# Changing an antibody against a bacterial Aha1-like protein

The target is a bacterial protein containing an Activator of Hsp90 ATPase homologue 1/2-like C-terminal domain. The site spans several helices and neighbouring loops, with both charged and hydrophobic side chains.

Target sequence: MTATSADAAMIADRAIYEVFIEAPIHTVWDTLVKTDEALPFFFGAVCDTVDGLKPGKPMRMITPNRKFASVVGEVLEFSPPHRYAHTLKFTQYEDAPCTVIYELAEIDGGTRFRLITENVPAGTKTEKSMVPGGKFITENLKALVETGKPRFSGRMVMMLGPVMALFTPAQCRLDHWPLVEPTLEMPTPEKETPHG

The binder is an antibody Fv, numbered sequentially along each chain.

Starting design: VH: QVQLVQSGAEVKKPGSSVKVSCKASGYTFIMSSINWVRQAPGQGLEWMGRISPLFDYTDYNGKFKGRVTITADKSTSTAYMELSSLRSEDTAVYYCARDLIWLWYLDYWGQGTLVTVSS VL: DIVMTQTPLSLPVTPGEPASISCRSSKSLRISKGKYALYWYLQKPGQSPQLLIYQASKRASGVPDRFSGSGSGTDFTLKISRVEAEDVGVYYCAQGLGLTDTFGGGTKVEIK

Predicted complex (target, then binder):
Amino acid sequence: MTATSADAAMIADRAIYEVFIEAPIHTVWDTLVKTDEALPFFFGAVCDTVDGLKPGKPMRMITPNRKFASVVGEVLEFSPPHRYAHTLKFTQYEDAPCTVIYELAEIDGGTRFRLITENVPAGTKTEKSMVPGGKFITENLKALVETGKPRFSGRMVMMLGPVMALFTPAQCRLDHWPLVEPTLEMPTPEKETPHG
Amino acid sequence: QVQLVQSGAEVKKPGSSVKVSCKASGYTFIMSSINWVRQAPGQGLEWMGRISPLFDYTDYNGKFKGRVTITADKSTSTAYMELSSLRSEDTAVYYCARDLIWLWYLDYWGQGTLVTVSS
Amino acid sequence: DIVMTQTPLSLPVTPGEPASISCRSSKSLRISKGKYALYWYLQKPGQSPQLLIYQASKRASGVPDRFSGSGSGTDFTLKISRVEAEDVGVYYCAQGLGLTDTFGGGTKVEIK
């Protein structure tokens, strides 16, 4: 199992990014699950589906110009307004998919929002991307919902998106990652070799 | 032209702290991570950590166990590395190096800052 | 951490002759097909390291054609087709796949 310190590796396999959002749960939920528009908290990507976010159906995160997919996955759970889970594979890496879970709960005049990552392959570019990504998403969602604008980081990503798209590898082109009936297979434990 | 200019050499006593600066110019600062790498006399290179100003995120090499703190000031395009509880084995040249966020390698390096820890 | 092992540790060369340096990683450095998180740096005497090769095989801007990188998976090679006097220094391989970037121990190239 991974050489990134044993304690950090166990936390990296399941990580929780939590913020408190001073807004009603349905406002947070509706912002989180929007399709067909750029999401500042998700790096300016658009959540693209065939027929909505539904368990067992594909989803992908694409550039607004519809040229590239950055993330592909399958919806695992969709229980408004409390829980949404999907698999996540970065199209630019040959890493096994991981799982992303969003949990919302009403508490004391607002919403506790959690982004949870599971099955993240240790010692990979996926892991290296997920850690700052989790913080980015939670903090920008909070800012967007509470103030109508993402944080500075989210605003810069939205502004720079077209330039960043010029550096996107060809393997991420949208036609390489069509929305098709997803496989129901999870990566096998032998391929991840969880052995420590 | 891209430049990373570091603060000058320092002599420190064991147990104290040192803060090295790295001022970037010639590119858009937030589009990179600034990495810190050290090299003890006659030894190889050792990665200490990085800061990604766009994401407000910092990674550390666990070997340093919280003795290193890396920060950045976006308004001055300057990164800082502070190493606390200095020991004689922390005597090294400390480099900053740039990693553009979508290139993932250290293409430009500062000139290095010698930190000498002695009593 | 991903361990990077370089051989040889010291490489005396005659100017005009080829040189070859090996780097082995404890884990595959594959990001995707044909892309590896493997880099080569040269530190000339008294200077900061400079990037020579990125993605295992691509020359950085300004790096002469006599430098080439190859390899895949866990085994990588840097070759200098004709060593020049200005090529002396310590060569480091490095990986950027894991959370902690790591370097090989270095190969000192020097003129016989």
């Amino acid at each position: 199992m991974t050489a990134t310190s044993a304690d950090a590796a166990m936390i990296a396999d399941r990580a929780i990014y939590e913020v408190f959002i001073e807004a009603p749960i349905h406002t947070v939920w509706d912002t989180l699950v929007k399709t067909d528009e750029a999401l500042p908290f998700f790096f300016g990507a658009v959540c693209d589906t065939v027929d909505g976010l539904k368990p067992g159906k594909p989803m992908r995160m694409i550039t607004p110009n519809r040229k590239f997919a950055s993330v592909v996955g399958e919806v695992l759970e969709f229980s408004p307004p409390h829980r949404y889970a999907h698999t996540l594979k970065f199209t630019q890496y040959e890493d096994a998919p991981c799982t992303v879970i969003y949990e919302l709960a009403e508490i004391d005049g607002g919403t506790r929002f959690r982004l949870i990552t599971e099955n993240v392959p240790a010692g990979t570019k996926t892991e290296k991307s997920m850690v700052p990504g989790g913080k980015f998403i939670t903090e920008n969602l909070k800012a967007l919902v509470e103030t109508g604008k993402p944080r500075f980081s989210g605003r810069m990503v939205m502004m720079l998106g077209p330039v960043m798209a010029l550096f996107t590898p060809a393997q991420c082109r949208l036609d390489h990652w069509p929305l098709v009936e997803p496989t129901l297979e999870m990566p096998t434990p032998e391929k991840e070799t969880p052995h420590g | 032209q891209v430049q990373l200019v570091q603060s000058g050499a320092e002599v420190k006593k064991p147990g104290s702290s040192v803060k090295v600066s790295c001022k970037a110019s010639g590119y858009t600062f937030i589009m990179s991570s600034i990495n810190w790498v050290r090299q003890a006399p006659g030894q190889g290179l050792e990665w200490m950590g990085r800061i990604s100003p766009l994401f407000d995120y910092t990674d550390y090499n666990g070997k340093f166990k919280g003795r290193v703190t890396i920060t950045a000031d976006k308004s001055t395009s300057t990164a800082y590395m502070e190493l606390s509880s200095l020991r004689s084995e922390d005597t090294a040249v400390y480099y900053c190096a740039r990693d553009l966020i979508w290139l993932w390698y250290l293409d430009y390096w500062g000139q290095g800052t010698l930190v000498t820890v002695s009593s | 951490d991903i361990v990077m092992t370089q051989t040889p540790l010291s490489l005396p060369v005659t100017p005009g002759e080829p040189a070859s340096i090996s780097c082995r990683s404890s884990k595959s450095l594959r990001i995707s097909k044909g892309k590896y998180a493997l880099y080569w740096y040269l530190q000339k005497p008294g200077q900061s390291p400079q990037l020579l090769i990125y993605q295992a095989s691509k020359r950085a801007s300004g790096v002469p054609d006599r430098f080439s990188g190859s390899g895949s998976g866990t085994d990588f090679t840097l070759k200098i087709s004709r060593v020049e006097a200005e090529d002396v220094g310590v060569y480091y391989c490095a990986q950027g796949l894991g959370l902690t970037d790591t370097f090989g121990g270095g190969t000192k190239v020097e003129i016989k």

All structures and outcomes here come from computation, not measurement, and real binding may differ. Each mutant is made from the running best, initially the starting design, and compared with it.

## Heavy-chain Trp102 to Arg

Problem: Heavy-chain Trp102, in CDR-H3, rests against the target's Met164 and Phe167. Is changing it to Arg predicted to be deleterious to binding?

Solution: Yes, deleterious. The model cannot place the mutant reliably. A charged side chain probably substitutes poorly for an aromatic ring on this hydrophobic patch.

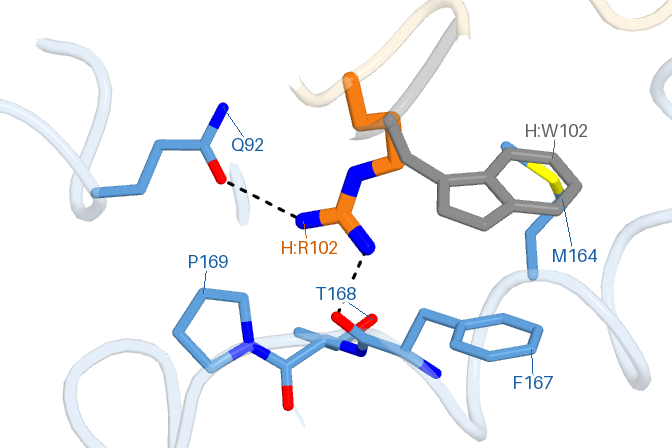
Heavy-chain Trp102 to Arg near target Met164 and Phe167, with the old side chain gray, the new one orange and target residues blue. Only one of the repeated predictions is pictured each time, with dashes for its possible hydrogen bonds; the discussion ignores those that don't recur across predictions.

## Heavy-chain Tyr57 to Phe and light-chain Leu97 to Pro

Problem: Heavy-chain Tyr57 lies against the target's Val131 and Pro132, and light-chain Leu97 against its Thr124. Does changing them to Phe and Pro, respectively, reduce predicted affinity?

Solution: Yes, it seems to fall sharply, and no dependable pose emerges. Phe lacks a hydroxyl and Pro constrains the CDR-L3 backbone; either could be responsible.

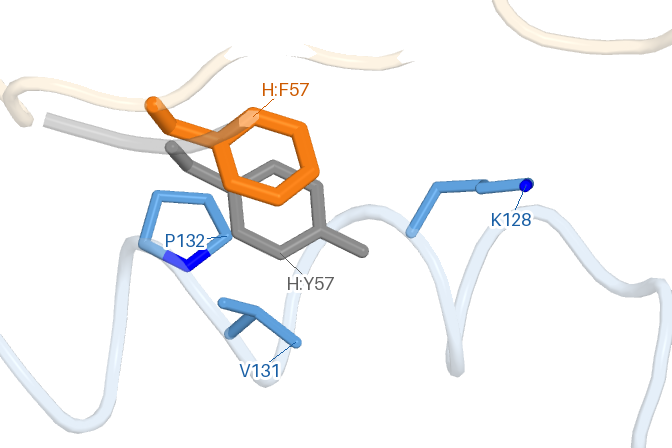
Heavy-chain Tyr57 to Phe beside target Lys128, Val131 and Pro132.

## Light-chain Arg30 to Ala

Problem: Light-chain Arg30, in CDR-L1, forms a salt bridge with the target's Glu94. Which way does computed affinity move with Ala?

Solution: Steeply downward, leaving the binding arrangement uncertain. Ala has neither charge nor reach, so losing the salt bridge is the likely cause.

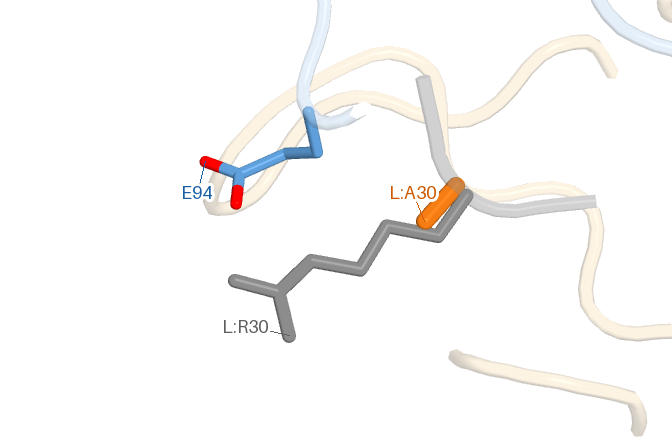
Light-chain Arg30 to Ala near target Glu94.

## Heavy-chain Ile30 to Thr and light-chain Ile31 to Leu

Problem: Heavy-chain Ile30 contacts the target's Phe152 and Met156. Light-chain Ile31 nestles against target Tyr93 and Lys125, with a backbone hydrogen bond to Glu94. True or false: with Thr and Leu in their respective places, the mutant is expected to bind less tightly than the running best.

Solution: True, much less tightly, with no trustworthy placement. Thr brings polarity to a greasy patch and Leu shifts a side-chain branch, but their effects cannot be separated.

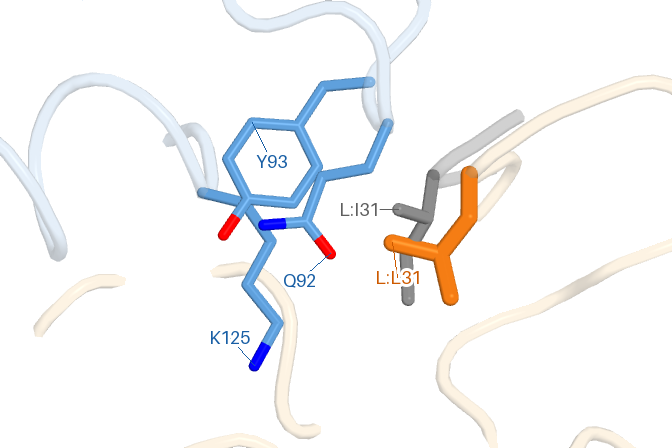
Light-chain Ile31 to Leu, overlaid on the earlier pose, near target Gln92, Tyr93 and Lys125.

## Heavy-chain Ile101 to Leu and light-chain Asp101 to Arg

Problem: Heavy-chain Ile101 only grazes the target's Met164, while light-chain Asp101 forms a salt bridge with its Lys128. Is modelled complex formation favoured or disfavoured by changing them to Leu and Arg, respectively?

Solution: Strongly disfavoured, and the docking becomes unreliable. Putting a positive charge beside Lys128 is a plausible cause, although neither change is tested alone.

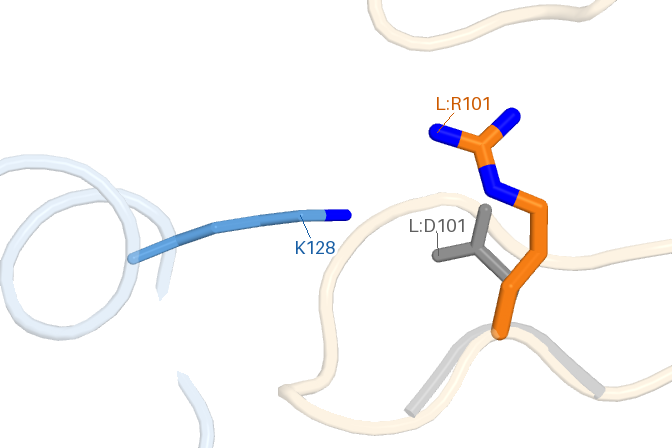
Light-chain Asp101 to Arg, overlaid on the earlier pose, near target Lys128.

## Heavy-chain Asp56 to Asn

Problem: Heavy-chain Asp56, in CDR-H2, has a backbone hydrogen bond to the target's Lys135 and a salt bridge with its Arg151. Is Asn predicted to be deleterious to binding?

Solution: Yes, severely, and the model settles on no clear pose. Asn is similar in size but neutral, which suggests that negative charge matters beside these basic residues.

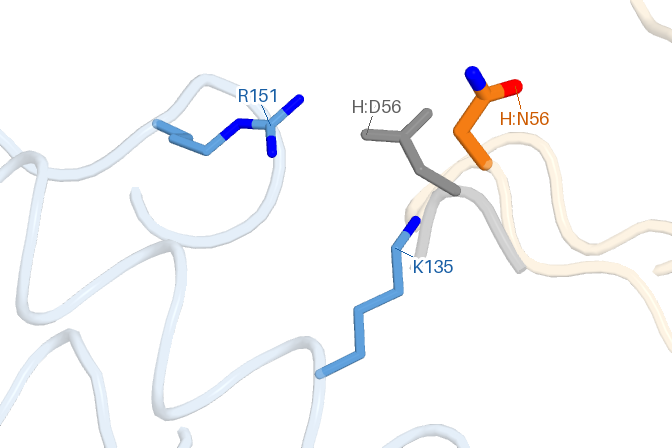
Heavy-chain Asp56 to Asn, overlaid on the earlier pose, near target Lys135 and Arg151.

## Heavy-chain Ile30 to Gly and light-chain Arg30 to Leu

Problem: Heavy-chain Ile30 sits on the target's Phe152 and Met156, and light-chain Arg30 pairs with its Glu94. Does changing them to Gly and Leu, respectively, reduce computed affinity?

Solution: Yes, it seems to drop greatly, and the mutant's position is unresolved. Gly gives up hydrophobic packing and Leu cannot form a salt bridge; either or both may matter.

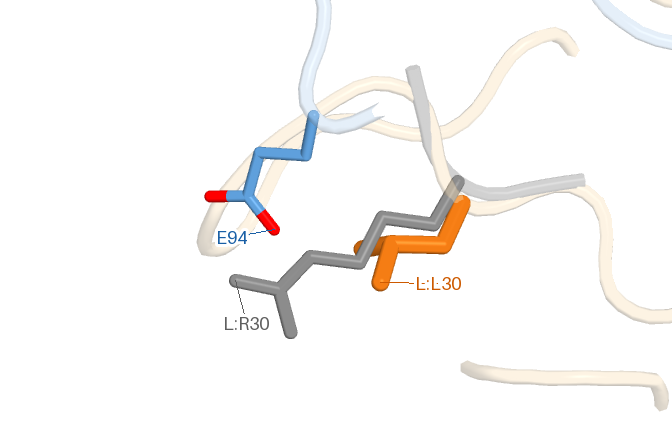
Light-chain Arg30 to Leu, overlaid on the earlier pose, near target Glu94.

## Light-chain Leu99 to Tyr

Problem: Light-chain Leu99, in CDR-L3, leans on the target's Glu127 and Lys128. Which way does predicted affinity move with Tyr?

Solution: Far downward, without a credible pose. A broad, rigid ring may fit poorly against this helix.

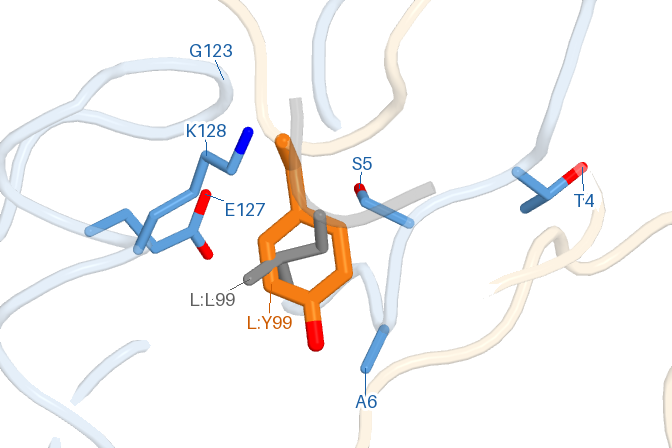
Light-chain Leu99 to Tyr near target Gly123, Glu127 and Lys128.

## Light-chain Arg30 to His

Problem: Light-chain Arg30 pairs with the target's Glu94. True or false: the His mutant is expected to bind less tightly than the running best.

Solution: True, and its placement is doubtful, though the setback is smaller than with Ala. His is shorter than Arg and mostly neutral, so it probably cannot sustain the salt bridge.

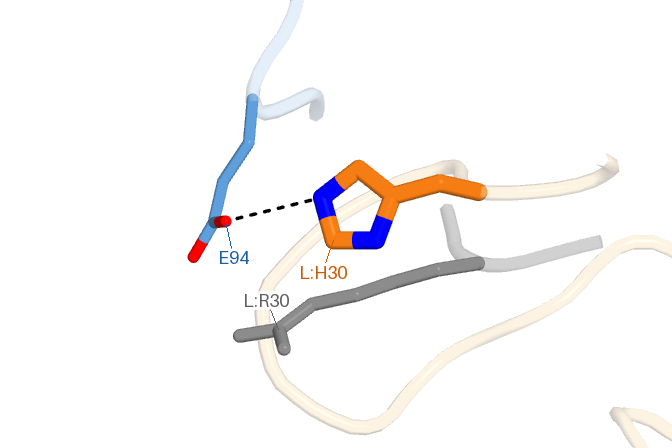
Light-chain Arg30 to His near target Glu94.

## Light-chain Leu99 to Arg

Problem: Light-chain Leu99 contacts the target's Glu127 and Lys128. Is modelled complex formation favoured or disfavoured by Arg?

Solution: Favoured, and this mutant becomes the running best. Arg99 keeps both contacts and also reaches target Val131. Its long, flexible chain may follow the helix where Tyr's ring cannot. Nearby Glu127 may suit its charge, though no salt bridge appears.

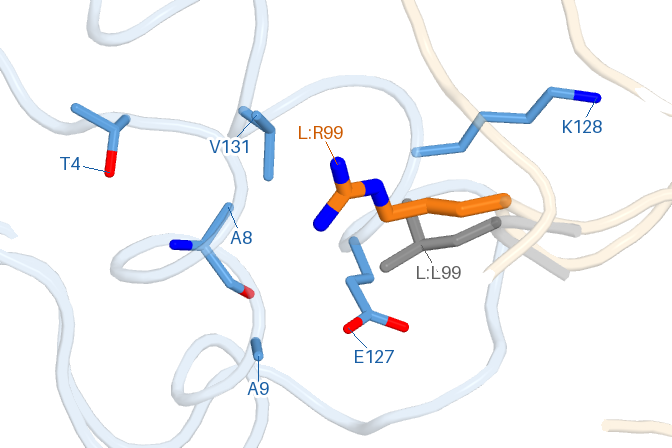
Light-chain Leu99 to Arg beside target Glu127, Lys128 and Val131.

## Light-chain Arg30 to Phe

Problem: Light-chain Arg30 still bridges to the target's Glu94. Is Phe here predicted to be deleterious to binding?

Solution: Yes, deleterious. The ring lies against Glu94, but that packing apparently does not repay the lost charge pair.

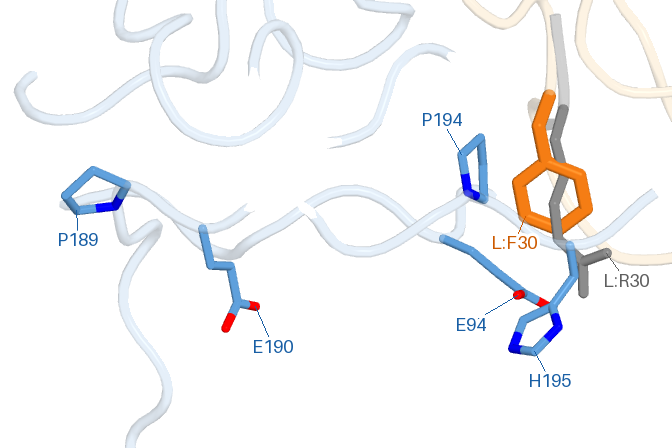
Light-chain Arg30 to Phe near target Glu94, Pro189 and Glu190.

## Light-chain Arg30 to Tyr

Problem: Light-chain Arg30 supplies a positive partner for the target's Glu94. Does changing it to Tyr reduce computed affinity?

Solution: Yes, it seems to fall heavily, and no convincing complex emerges. Tyr also lacks the charge, though the contacts do not explain why it fares worse than Phe.

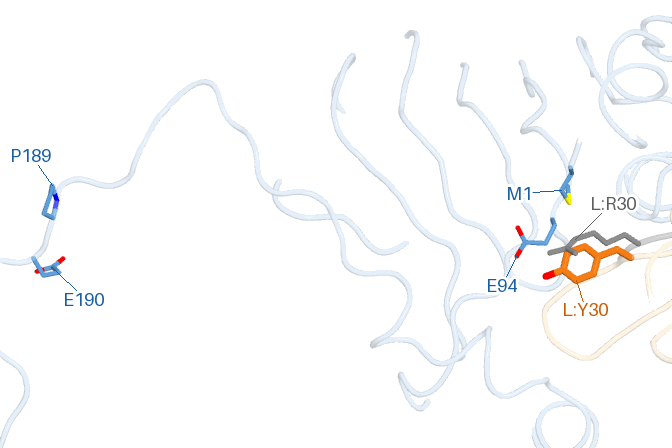
Light-chain Arg30 to Tyr near target Glu94, Pro189 and Glu190.

## Light-chain Gly98 to Leu

Problem: In the running best, light-chain Gly98 brushes the target's Gly123, Thr124 and Lys128. Which way does predicted affinity move with Leu?

Solution: Sharply downward, with the pose left in doubt. There may be no room for a side chain, or CDR-L3 may need a backbone shape that suits Gly.

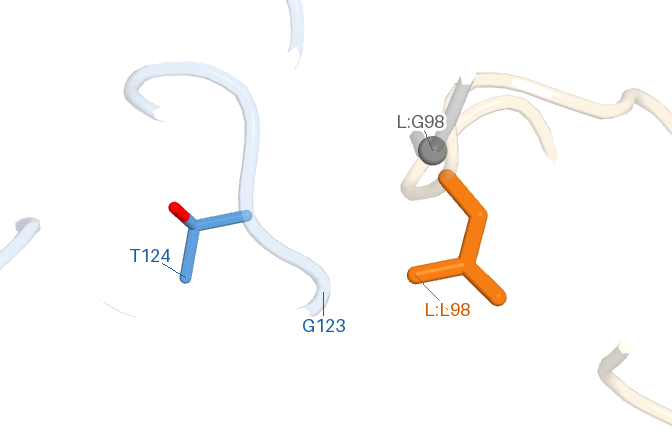
Light-chain Gly98 to Leu near target Gly123 and Thr124.

## Heavy-chain Thr28 to Ile and light-chain Ser28 to Gly

Problem: Neither heavy-chain Thr28 nor light-chain Ser28 touches the target consistently. True or false: with Ile and Gly in their respective places, the mutant is expected to bind less tightly than the running best.

Solution: False; it is predicted to bind more tightly, and both changes join the running best. Heavy-chain Ile28 just reaches target Leu160, while light-chain Gly28 makes no lasting contact. Extra hydrophobic contact or a freer CDR-L1 might help, but these sparse contacts do not settle the cause.

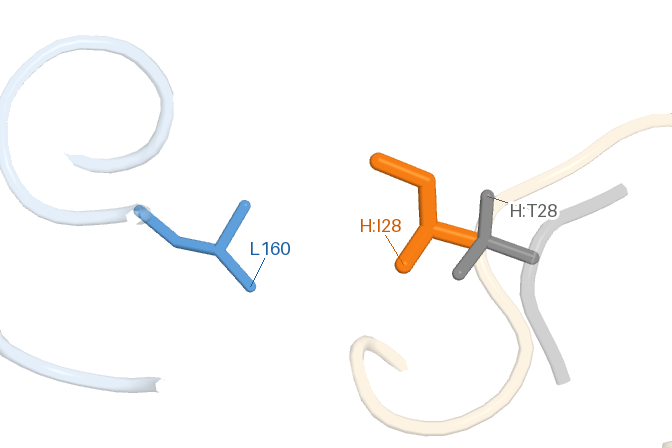
Heavy-chain Thr28 to Ile near target Leu160.

## Light-chain Lys27 to His

Problem: Light-chain Lys27 hydrogen-bonds to the backbone of the target's Ala122 and Gly123. Is modelled complex formation favoured or disfavoured by His?

Solution: Disfavoured. His27 has no persistent contact with the target, probably because it is too short to reach the backbone carbonyls.

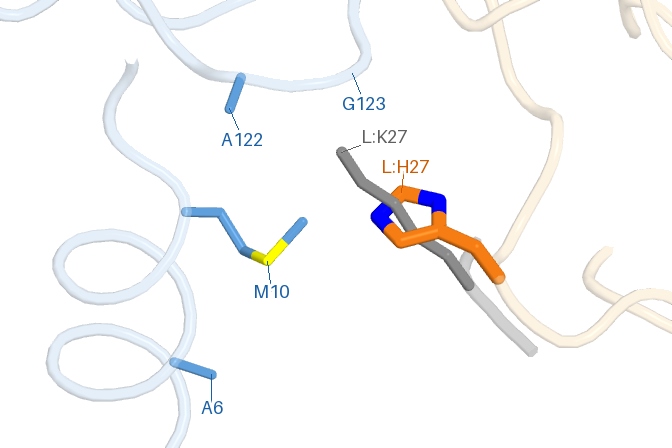
Light-chain Lys27 to His near target Ala122 and Gly123.

## Light-chain Gly96 to Asp

Problem: Light-chain Gly96, in CDR-L3, hydrogen-bonds through its backbone to the target's Lys125 and Lys128. Is Asp predicted to be deleterious to binding?

Solution: No, it is advantageous, and the mutant becomes the running best. Asp96 keeps both bonds and adds a salt bridge with Lys125. Light-chain Leu97 gains a backbone hydrogen bond with that lysine, while heavy-chain Trp104 stops packing against it. The new polar contacts likely outweigh that loss.

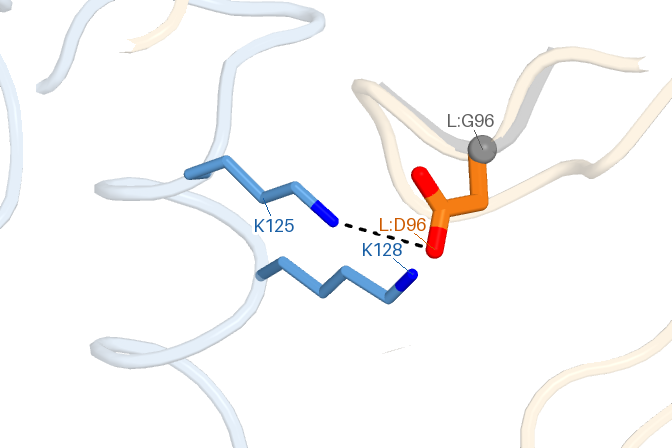
Light-chain Gly96 to Asp beside target Lys125 and Lys128.

## The overall best design

The best design carries heavy-chain Thr28 to Ile and light-chain Ser28 to Gly, Gly96 to Asp and Leu99 to Arg. It is predicted to bind far better than the starting design, with a confidently modelled interface.

Final design: VH: QVQLVQSGAEVKKPGSSVKVSCKASGYIFIMSSINWVRQAPGQGLEWMGRISPLFDYTDYNGKFKGRVTITADKSTSTAYMELSSLRSEDTAVYYCARDLIWLWYLDYWGQGTLVTVSS VL: DIVMTQTPLSLPVTPGEPASISCRSSKGLRISKGKYALYWYLQKPGQSPQLLIYQASKRASGVPDRFSGSGSGTDFTLKISRVEAEDVGVYYCAQDLGRTDTFGGGTKVEIK

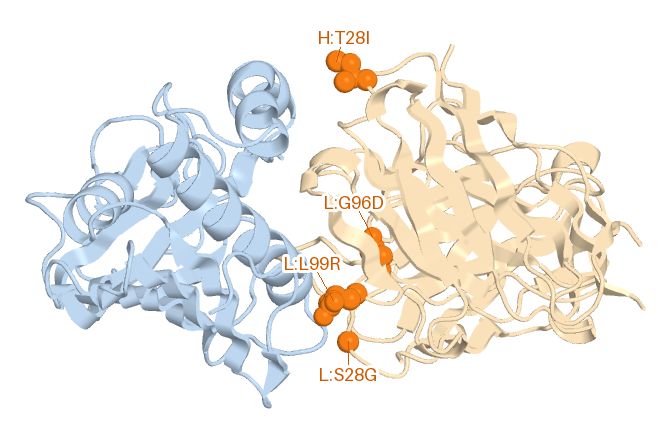
The whole final complex, with the target pale blue, the binder pale orange and the changed side chains as orange spheres.

## What this target wants from a binder

On the light chain, the predictions favour complementary charges: Arg30 for the target's Glu94, Asp96 for its Lys125 and Asp101 for its Lys128. They also favour long side chains at light-chain Lys27, which reaches the target backbone, and Arg99, which lies along the helix. Light-chain Ile31, Ser32 and Lys33 complete the grip around Glu94.

On the heavy chain, they favour hydrophobic packing, especially Trp102 on the target's Met164. Heavy-chain Ile30, Met31, Leu54, Phe55 and Tyr57 cover neighbouring nonpolar surface, although none is tested alone. Heavy-chain Asp56, near target Lys135, is preferred over Asn, even though its salt bridge with Arg151 is absent from the final model.

The predictions argue against uncharged replacements for light-chain Arg30 or heavy-chain Asp56, and against Arg at heavy-chain 102. On the light chain, they also disfavour His at 27, bulk at 98 and a Tyr ring at 99.